The surface that this antibody Fv covers on its target, a Knr4/Smi1-like domain-containing protein from Acetivibrio, is largely polar and rich in acidic side chains. The heavy chain lies over acidic loops and the C-terminal end of the sequence, while the light chain rests against a helix and its neighbouring loops. All structures and binding effects described here are computed predictions rather than experimental measurements.

Target sequence: MDYKEQILKLIQDYGEEDDFTGVSNSANILKVEEMLGLKLPKSYKWFIENYGHGGINGVEVYGISKADIPSCVRHTNNYRQYGLPVELVVIENCDEWLYCIDTGKMVDDECPIVRWDKNSKSTFLSFNNFYEYLYNRFNDNID

Starting design: VH: QVQLQESGPGLVAPSQSLSITCTVSGFSLSNSYINWVRQPPGKGLEWLGMIMPRDRTSYNSALKSRLSISKDNSKSQVFLKMNSLHTDDTARYYCARSKGRRMKYWGQGTTLTVSS VL: DIVLTQSPASLSASVGETVTITCRASGNIDAELAWYQQKQGKSPQLLVYYTSNLKDGVPSRFSGSGSGTQYSLKINSLQPEDFGSYYCQHYYTLPYTFGGGTKLEIK

Modelled complex:
């Protein structure tokens, strides 16, 4: 079972009402890319298209919420003012660090996921792609 | 349906300790974030702390030295313990389950009075 | 810790009026803010999360907005069931904090 299938199973098993803001169309995703000035990986576009913004098991992944400015755009633009590299897209706030998509290292429409430490401003590779990131984040928050 | 219900001693003397139990049903504690919030009479809400999966905890900075939150998944119970009670700790105490980092499901609360 | 300052602390209004409640944060909370309603003698109930997303079942006359440190909850066409207390709460960083509350009373 690949990561995408495992993510779908976790959402089925643990998902609840209001965990996600819901579906978005491809025109909204193209607008996100325009606002960021970056191309997004196929796996993250799948997440936004089907789920928008949100998560399970206490995890909240940015994307397109019901707000005027998509949450991934809002957070990315905010942290660009504080030294976030311009190729990084913010997808989760973990208090002391951010998880980000590294669009500067796109291969076959996929990108690695990095940790950007807010204080040191250092970047660390954390996952090979968005599906691996999402599976591990959802799965690691269970006793 | 998700339910949370608080139970506690009702009345406690100053300097003693408080133990309040949150009993839950309709969901598993194993993947849940449970918050404790209190409300003094006629006043606002105060976040006390939370327990997360793998028994990780976080506490209100001003109260951290007096608070302990623990759980027992097999009993579907979360416990709030507070030491060295003052009359200012008189409040209604709630447990609430987070969805993400927002408190979607609340118990009815239980009143604690700290009085001699 | 991030301090949330709500204003006004209390507000009197008539059924059918539109009111706005504000929540100012002492530092950037980047839209990670929720609003709760508490009716007299009841538990708080989540209304809005992530600044503007209504919880399922919340009437569309409620709306949230804001960014950075400034946030608001607007209630259009007040109904009798809307009177009570309102609290903002951030979840941007630990510890979480609530605003001091706004009591909305019938005039």
């Amino acid at each position: 079972m690949d990561y995408k299938e495992q993510i779908l199973k976790l959402i089925q098993d643990y998902g609840e009402e209001d965990d996600f803001t819901g579906v978005s169309n491809s025109a909204n995703i193209l607008k996100v890319e325009e606002m960021l000035g970056l191309k997004l990986p196929k796996s993250y576009k799948w997440f936004i298209e089907n789920y928008g913004h949100g998560g399970i098991n206490g995890v909240e992944v940015y994307g397109i919420s019901k707000a005027d400015i998509p949450s991934c755009v809002r957070h990315t633009n905010n942290y660009r003012q504080y030294g976030l590299p311009v190729e990084l897209v913010v997808i989760e706030n973990c208090d002391e660090w951010l998880y980000c998509i590294d669009t500067g290292k796109m291969v076959d429409d996929e990108c690695p996921i990095v940790r950007w430490d807010k204080n040191s401003k250092s970047t660390f590779l954390s996952f090979n792609n968005f599906y691996e990131y999402l599976y591990n984040r959802f799965n690691d928050n269970i006793d | 349906q998700v339910q949370l219900q608080e139970s506690g001693p009702g009345l406690v003397a100053p300097s003693q300790s408080l133990s309040i139990t949150c009993t839950v049903s309709g969901f598993s504690l194993s993947n849940s974030y449970i918050n404790w919030v209190r409300q003094p009479p006629g006043k606002g809400l105060e976040w006390l702390g939370m327990i997360m999966p793998r028994d990780r905890t976080s506490y209100n900075s001003a109260l951290k030295s007096r608070l302990s939150i623990s759980k027992d998944n097999s009993k579907s119970q979360v416990f709030l313990k507070m030491n060295s009670l003052h009359t200012d700790d008189t409040a209604r105490y709630y447990c609430a389950r987070s969805k993400g980092r927002r408190m979607k499901y609340w118990g009815q609360g239980t009143t604690l009075t700290v009085s001699s | 810790d991030i301090v949330l300052t709500q204003s006004p602390a209390s507000l009197s209004a008539s059924v059918g009026e539109t009111v706005t409640i504000t929540c100012r944060a002492s530092g950037n909370i980047d839209a990670e803010l929720a609003w709760y309603q508490q009716k007299q003698g009841k538990s708080p109930q989540l209304l809005v999360y992530y600044t503007s997303n209504l919880k399922d079942g919340v009437p569309s006359r409620f709306s949230g907005s804001g960014s950075g440190t400034q946030y608001s909850l607007k209630i259009n066409s007040l109904q009798p069931e809307d009177f009570g207390s309102y609290y903002c709460q951030h979840y941007y960083t630990l510890p979480y904090t609530f605003g001091g509350g706004t009591k909305l009373e019938i005039k």

Residues are numbered sequentially along each chain, not by an antibody numbering scheme.

## Heavy-chain R102→K

With heavy-chain R102→K, in CDR-H3, the complex is predicted to form about as readily as with the starting design. Arginine hydrogen-bonds to the backbone of target D18, whereas lysine finds no lasting partner. That bond appears dispensable, although contacts gained elsewhere may compensate. The starting design remains the current lead.

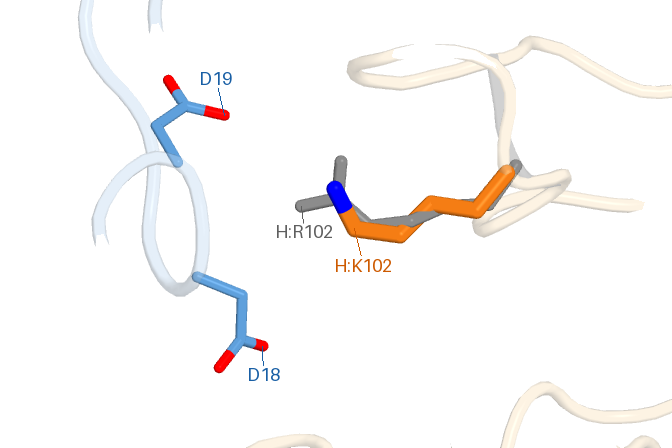
Heavy-chain R102→K near target D18 and D19, with the old side chain gray, the new one orange and target residues blue. Only one of the repeated predictions is pictured each time, with dashes for its possible hydrogen bonds; the text counts only contacts that most of the models share.

## Heavy-chain N31→I

For heavy-chain N31→I, in CDR-H1, predicted binding is essentially unchanged. Asparagine hydrogen-bonds to target N57, while isoleucine instead nestles against target Y14, N141 and I142. Nonpolar contact seems to offset the lost polar bond as neighbouring interactions rearrange. The mutation is not retained.

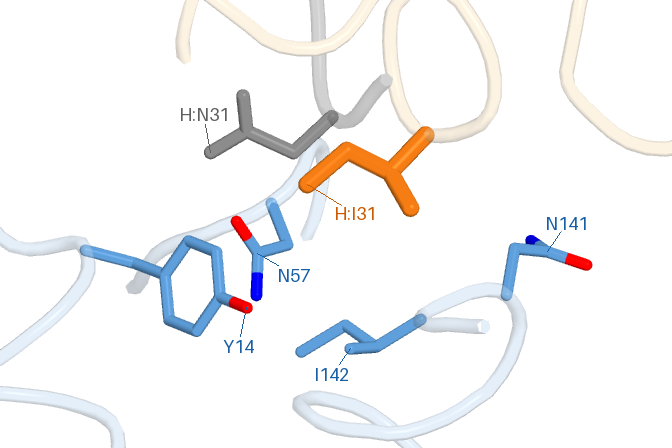
Heavy-chain N31→I with target Y14, N57, N141 and I142.

## Light-chain T93→I

Following light-chain T93→I, in CDR-L3, predicted affinity increases. Threonine only grazes target D95, but the larger isoleucine rests against it. Closer packing may explain the gain, as may new contacts with target E60, including a salt bridge from heavy-chain R102. This variant becomes the current lead.

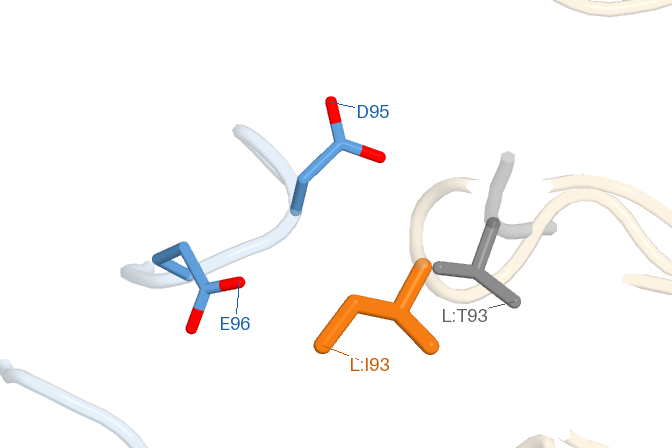
Light-chain T93→I with target D95 and E96.

## Heavy-chain Y33→F

Versus the current lead, heavy-chain Y33→F, in CDR-H1, is predicted to bind far worse. Both rings lie against target G58, but phenylalanine lacks the hydroxyl that hydrogen-bonds to target N141. Backbone bonds from heavy-chain S30 and R54 to target D143 also disappear. The hydroxyl probably helps seat this region, although the N31→I variant lost the same N141 bond without a net penalty. Tyrosine stays.

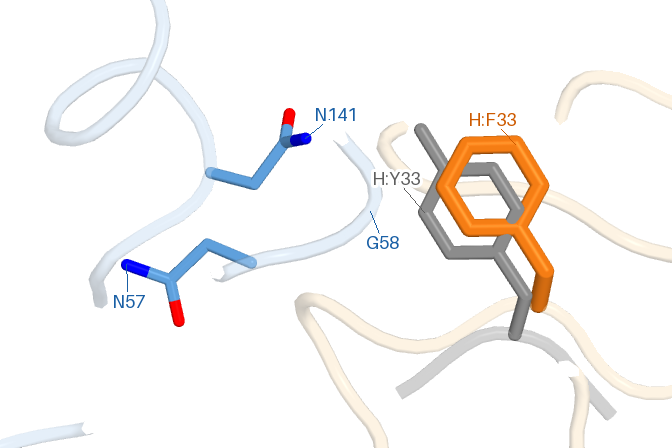
Heavy-chain Y33→F with target N57, G58 and N141.

## Heavy-chain R54→H

If CDR-H2 carries heavy-chain R54→H, the complex is expected to form more readily. Histidine preserves the hydrogen bonds to the target D140 backbone and to D143, gives up the one to the I142 backbone, and leans on D143 instead of D140. A side chain shorter than arginine may fit more comfortably, but the contacts do not clearly explain the gain. The mutation joins the current lead.

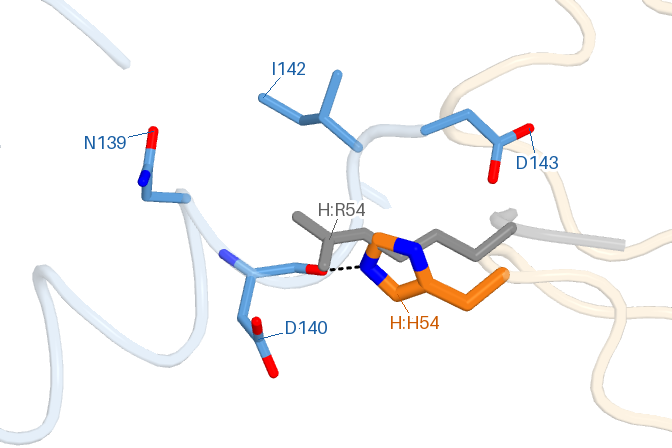
Heavy-chain R54→H with target N139, D140, I142 and D143.

## Light-chain Y92→M

For light-chain Y92→M, in CDR-L3, modelled binding stays about level. Methionine cannot reproduce the hydrogen bond to target Y79, yet it still lies against that ring and keeps the backbone bond to target N93. Filling the space therefore seems to matter more than the hydroxyl. The current lead keeps tyrosine.

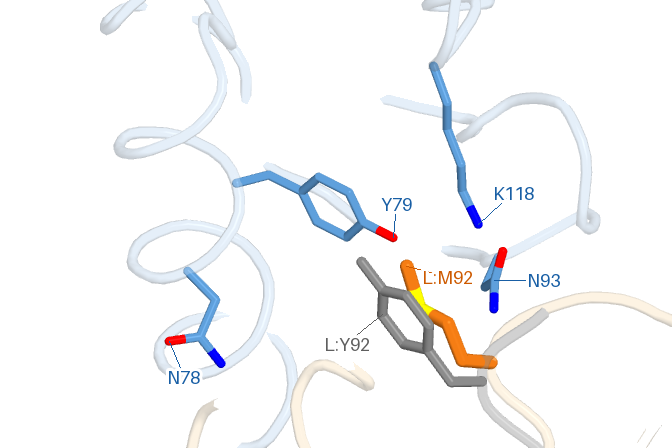
Light-chain Y92→M with target N78, Y79, N93 and K118.

## Heavy-chain R101→E

After heavy-chain R101→E, in CDR-H3, predicted affinity falls sharply. In the current lead, arginine hydrogen-bonds to the backbone of target N93 and forms a salt bridge with target D95. The glutamate variant cannot be placed reliably on the target, so its contacts are unknown. Losing the cation is a likely cause, perhaps compounded by repulsion from the acidic surface. The mutation is discarded.

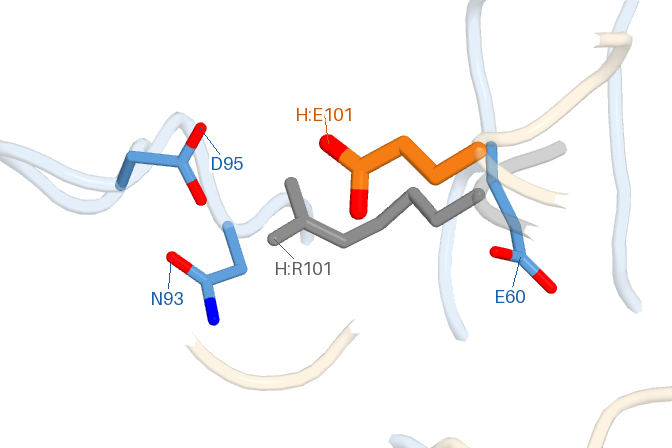
Heavy-chain R101→E with target E60, N93 and D95.

## Heavy-chain G100→R

Compared with the current lead, heavy-chain G100→R, also in CDR-H3, is predicted to bind worse. Glycine only brushes target G58 and E60. Arginine reaches the backbone of target D18 and D19, forms a salt bridge with D19 and touches E60. However, heavy-chain R101 and light-chain L94 lose their bonds to target D95. The loop may need glycine's small size or flexibility more than another charge, and glycine is kept.

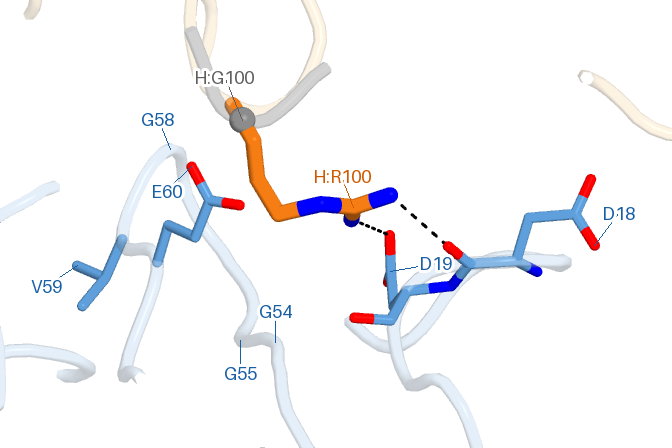
Heavy-chain G100→R with target D18, D19, G54, G55, G58, V59 and E60.

## Heavy-chain R101→Y

With heavy-chain R101→Y, the complex is predicted to form far less readily. No dependable binding arrangement emerges to replace arginine's contacts with target N93 and D95. Since neutral tyrosine fares poorly just as glutamate does, repulsion alone cannot account for both results, and the position probably needs arginine's charge and reach. The current lead is unchanged.

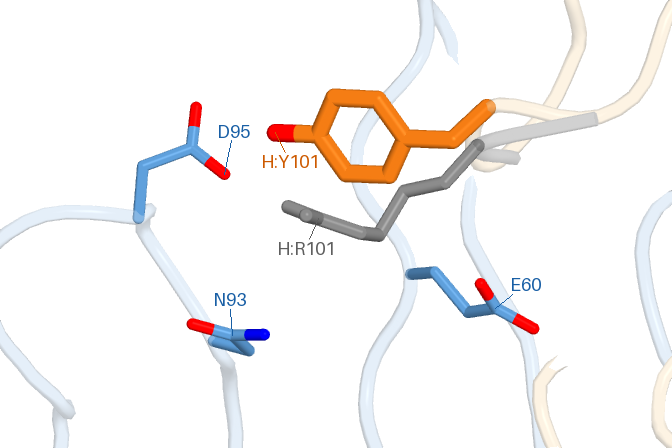
Heavy-chain R101→Y with target E60, N93 and D95.

## Heavy-chain S30→K

For heavy-chain S30→K, in CDR-H1, predicted binding deteriorates greatly. Serine sits snugly against target D143, joined to it backbone to backbone. Lysine still hydrogen-bonds to that residue's backbone, but heavy-chain H54 and the framework residues K71 and N73 all lose their bonds to it. The long side chain apparently disrupts the cradle around D143, despite its complementary charge. Serine is retained.

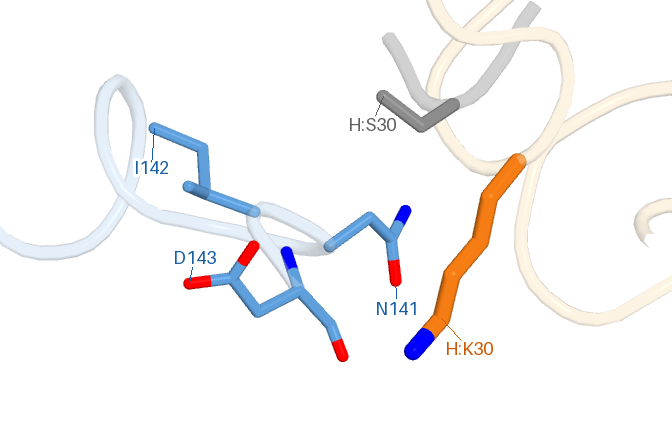
Heavy-chain S30→K with target N141, I142 and D143.

## Heavy-chain P53→T

Following heavy-chain P53→T, in CDR-H2, computed affinity rises. Proline simply rests against target N141, whereas threonine keeps that contact and adds a hydrogen bond. A small polar residue plausibly suits the asparagine amide better, satisfying it without crowding. This variant is the new current lead.

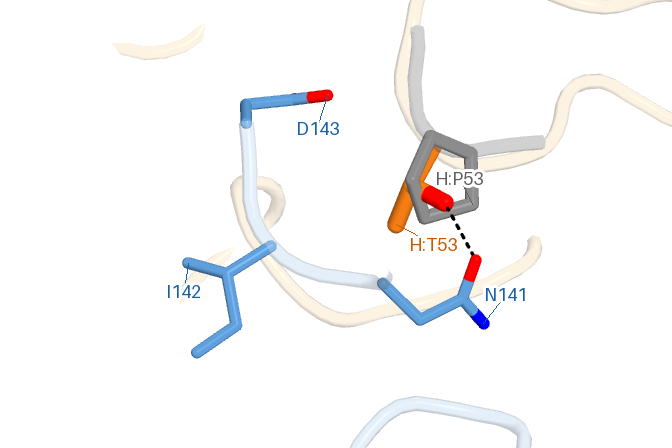
Heavy-chain P53→T with target N141, I142 and D143.

## Heavy-chain L29→Y and light-chain S52→K

Versus the current lead, the variant combining heavy-chain L29→Y in CDR-H1 with light-chain S52→K in CDR-L2 is predicted to bind far worse. Leucine skims target D143, while tyrosine makes no persistent contact. Serine lies at the fringe of target A67 and R74, while lysine meets target K66 and forms a salt bridge with D68. The Fv also shifts, separating heavy-chain S30 from its backbone partner, target D143, and heavy-chain Y33 from target G58 and N141. These losses may outweigh the new ion pairs, but neither mutation can be blamed individually. Both are dropped.

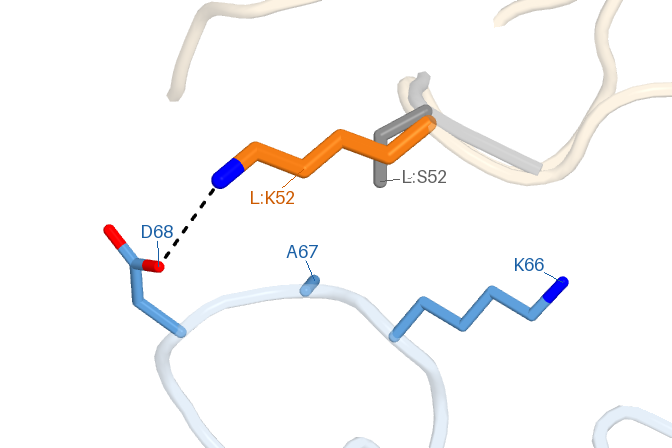
Light-chain S52→K with target K66, A67 and D68, the old binder superposed on the new pose.

## Light-chain N53→V and L94→R

If the light chain takes both N53→V in CDR-L2 and L94→R in CDR-L3, the complex is expected to form more readily. Valine trades asparagine's hydrogen bonds to target S65 and the A67 backbone for packing against K66 and A67. Arginine turns leucine's simple contact with target D95 into a salt bridge. Meanwhile, heavy-chain R101 moves from target N93 and D95 to E60 and Y62. The arginines thus serve separate acidic residues, a plausible benefit, although the contribution of each mutation is unresolved. Both enter the current lead.

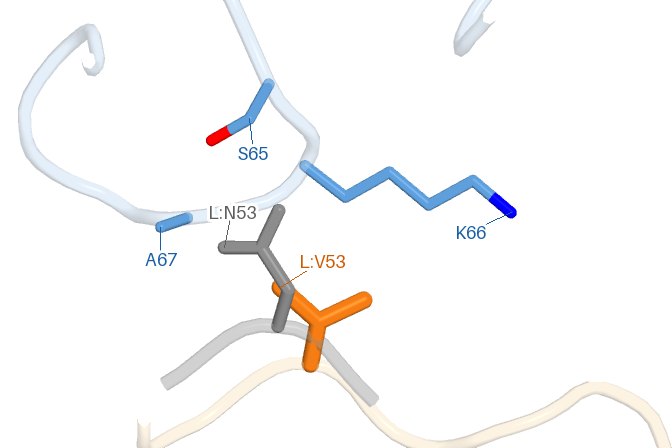
Light-chain N53→V with target S65, K66 and A67.

## Heavy-chain H54→M

For heavy-chain H54→M, predicted binding holds roughly steady. Methionine retains the backbone hydrogen bond to target D143, but loses histidine's packing there and its bond to the D140 backbone. New contacts elsewhere, including a bond from heavy-chain T53 to the target N141 backbone, may compensate. Neither a ring nor a positive charge appears necessary here. Histidine remains.

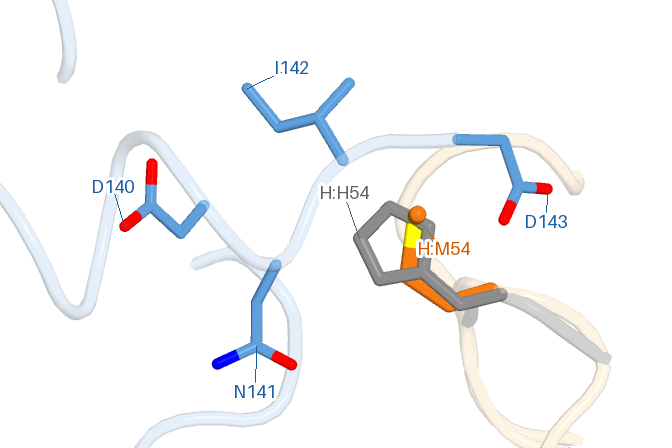
Heavy-chain H54→M with target D140, N141, I142 and D143.

## What the target asks of a binder

The best design carries heavy-chain P53→T and R54→H together with light-chain N53→V, T93→I and L94→R. It is predicted to bind far better than the starting design, with a confidently modelled interface.

Final design: VH: QVQLQESGPGLVAPSQSLSITCTVSGFSLSNSYINWVRQPPGKGLEWLGMIMTHDRTSYNSALKSRLSISKDNSKSQVFLKMNSLHTDDTARYYCARSKGRRMKYWGQGTTLTVSS VL: DIVLTQSPASLSASVGETVTITCRASGNIDAELAWYQQKQGKSPQLLVYYTSVLKDGVPSRFSGSGSGTQYSLKINSLQPEDFGSYYCQHYYIRPYTFGGGTKLEIK

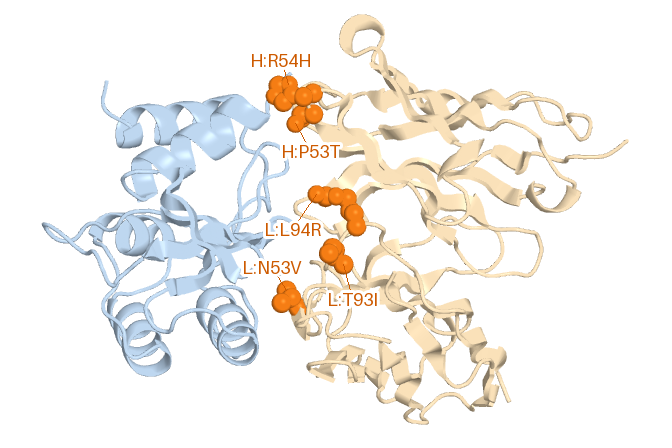
The final complex, with the target pale blue, the binder pale orange and side chains that differ from the start as orange spheres.

The predictions favor a close, polar fit around target N141 and D143. This means a small serine at heavy-chain position 30, a hydroxyl-bearing tyrosine at 33 and threonine at 53, supported by heavy-chain R56, K71 and N73. Histidine or methionine suits heavy-chain position 54.

Across the acidic loops, they favor well-placed cations, above all heavy-chain R101, which finally pairs with target E60, beside a glycine at position 100. Heavy-chain R97, K99 and K104 engage target E16, D19 and D18, though they remain untested. The light chain is best served by a bulky residue at 92 against target Y79, isoleucine at 93 against D95, and V53 with R94, which are supported only as a pair.

The changes to avoid are glutamate or tyrosine at heavy-chain position 101, removal of the heavy-chain Y33 hydroxyl, long basic side chains at heavy-chain positions 30 and 100, and heavy-chain Y29 combined with light-chain K52. Even on this acidic surface, added positive charge is not predicted to help when it displaces the bonds that already seat the antibody.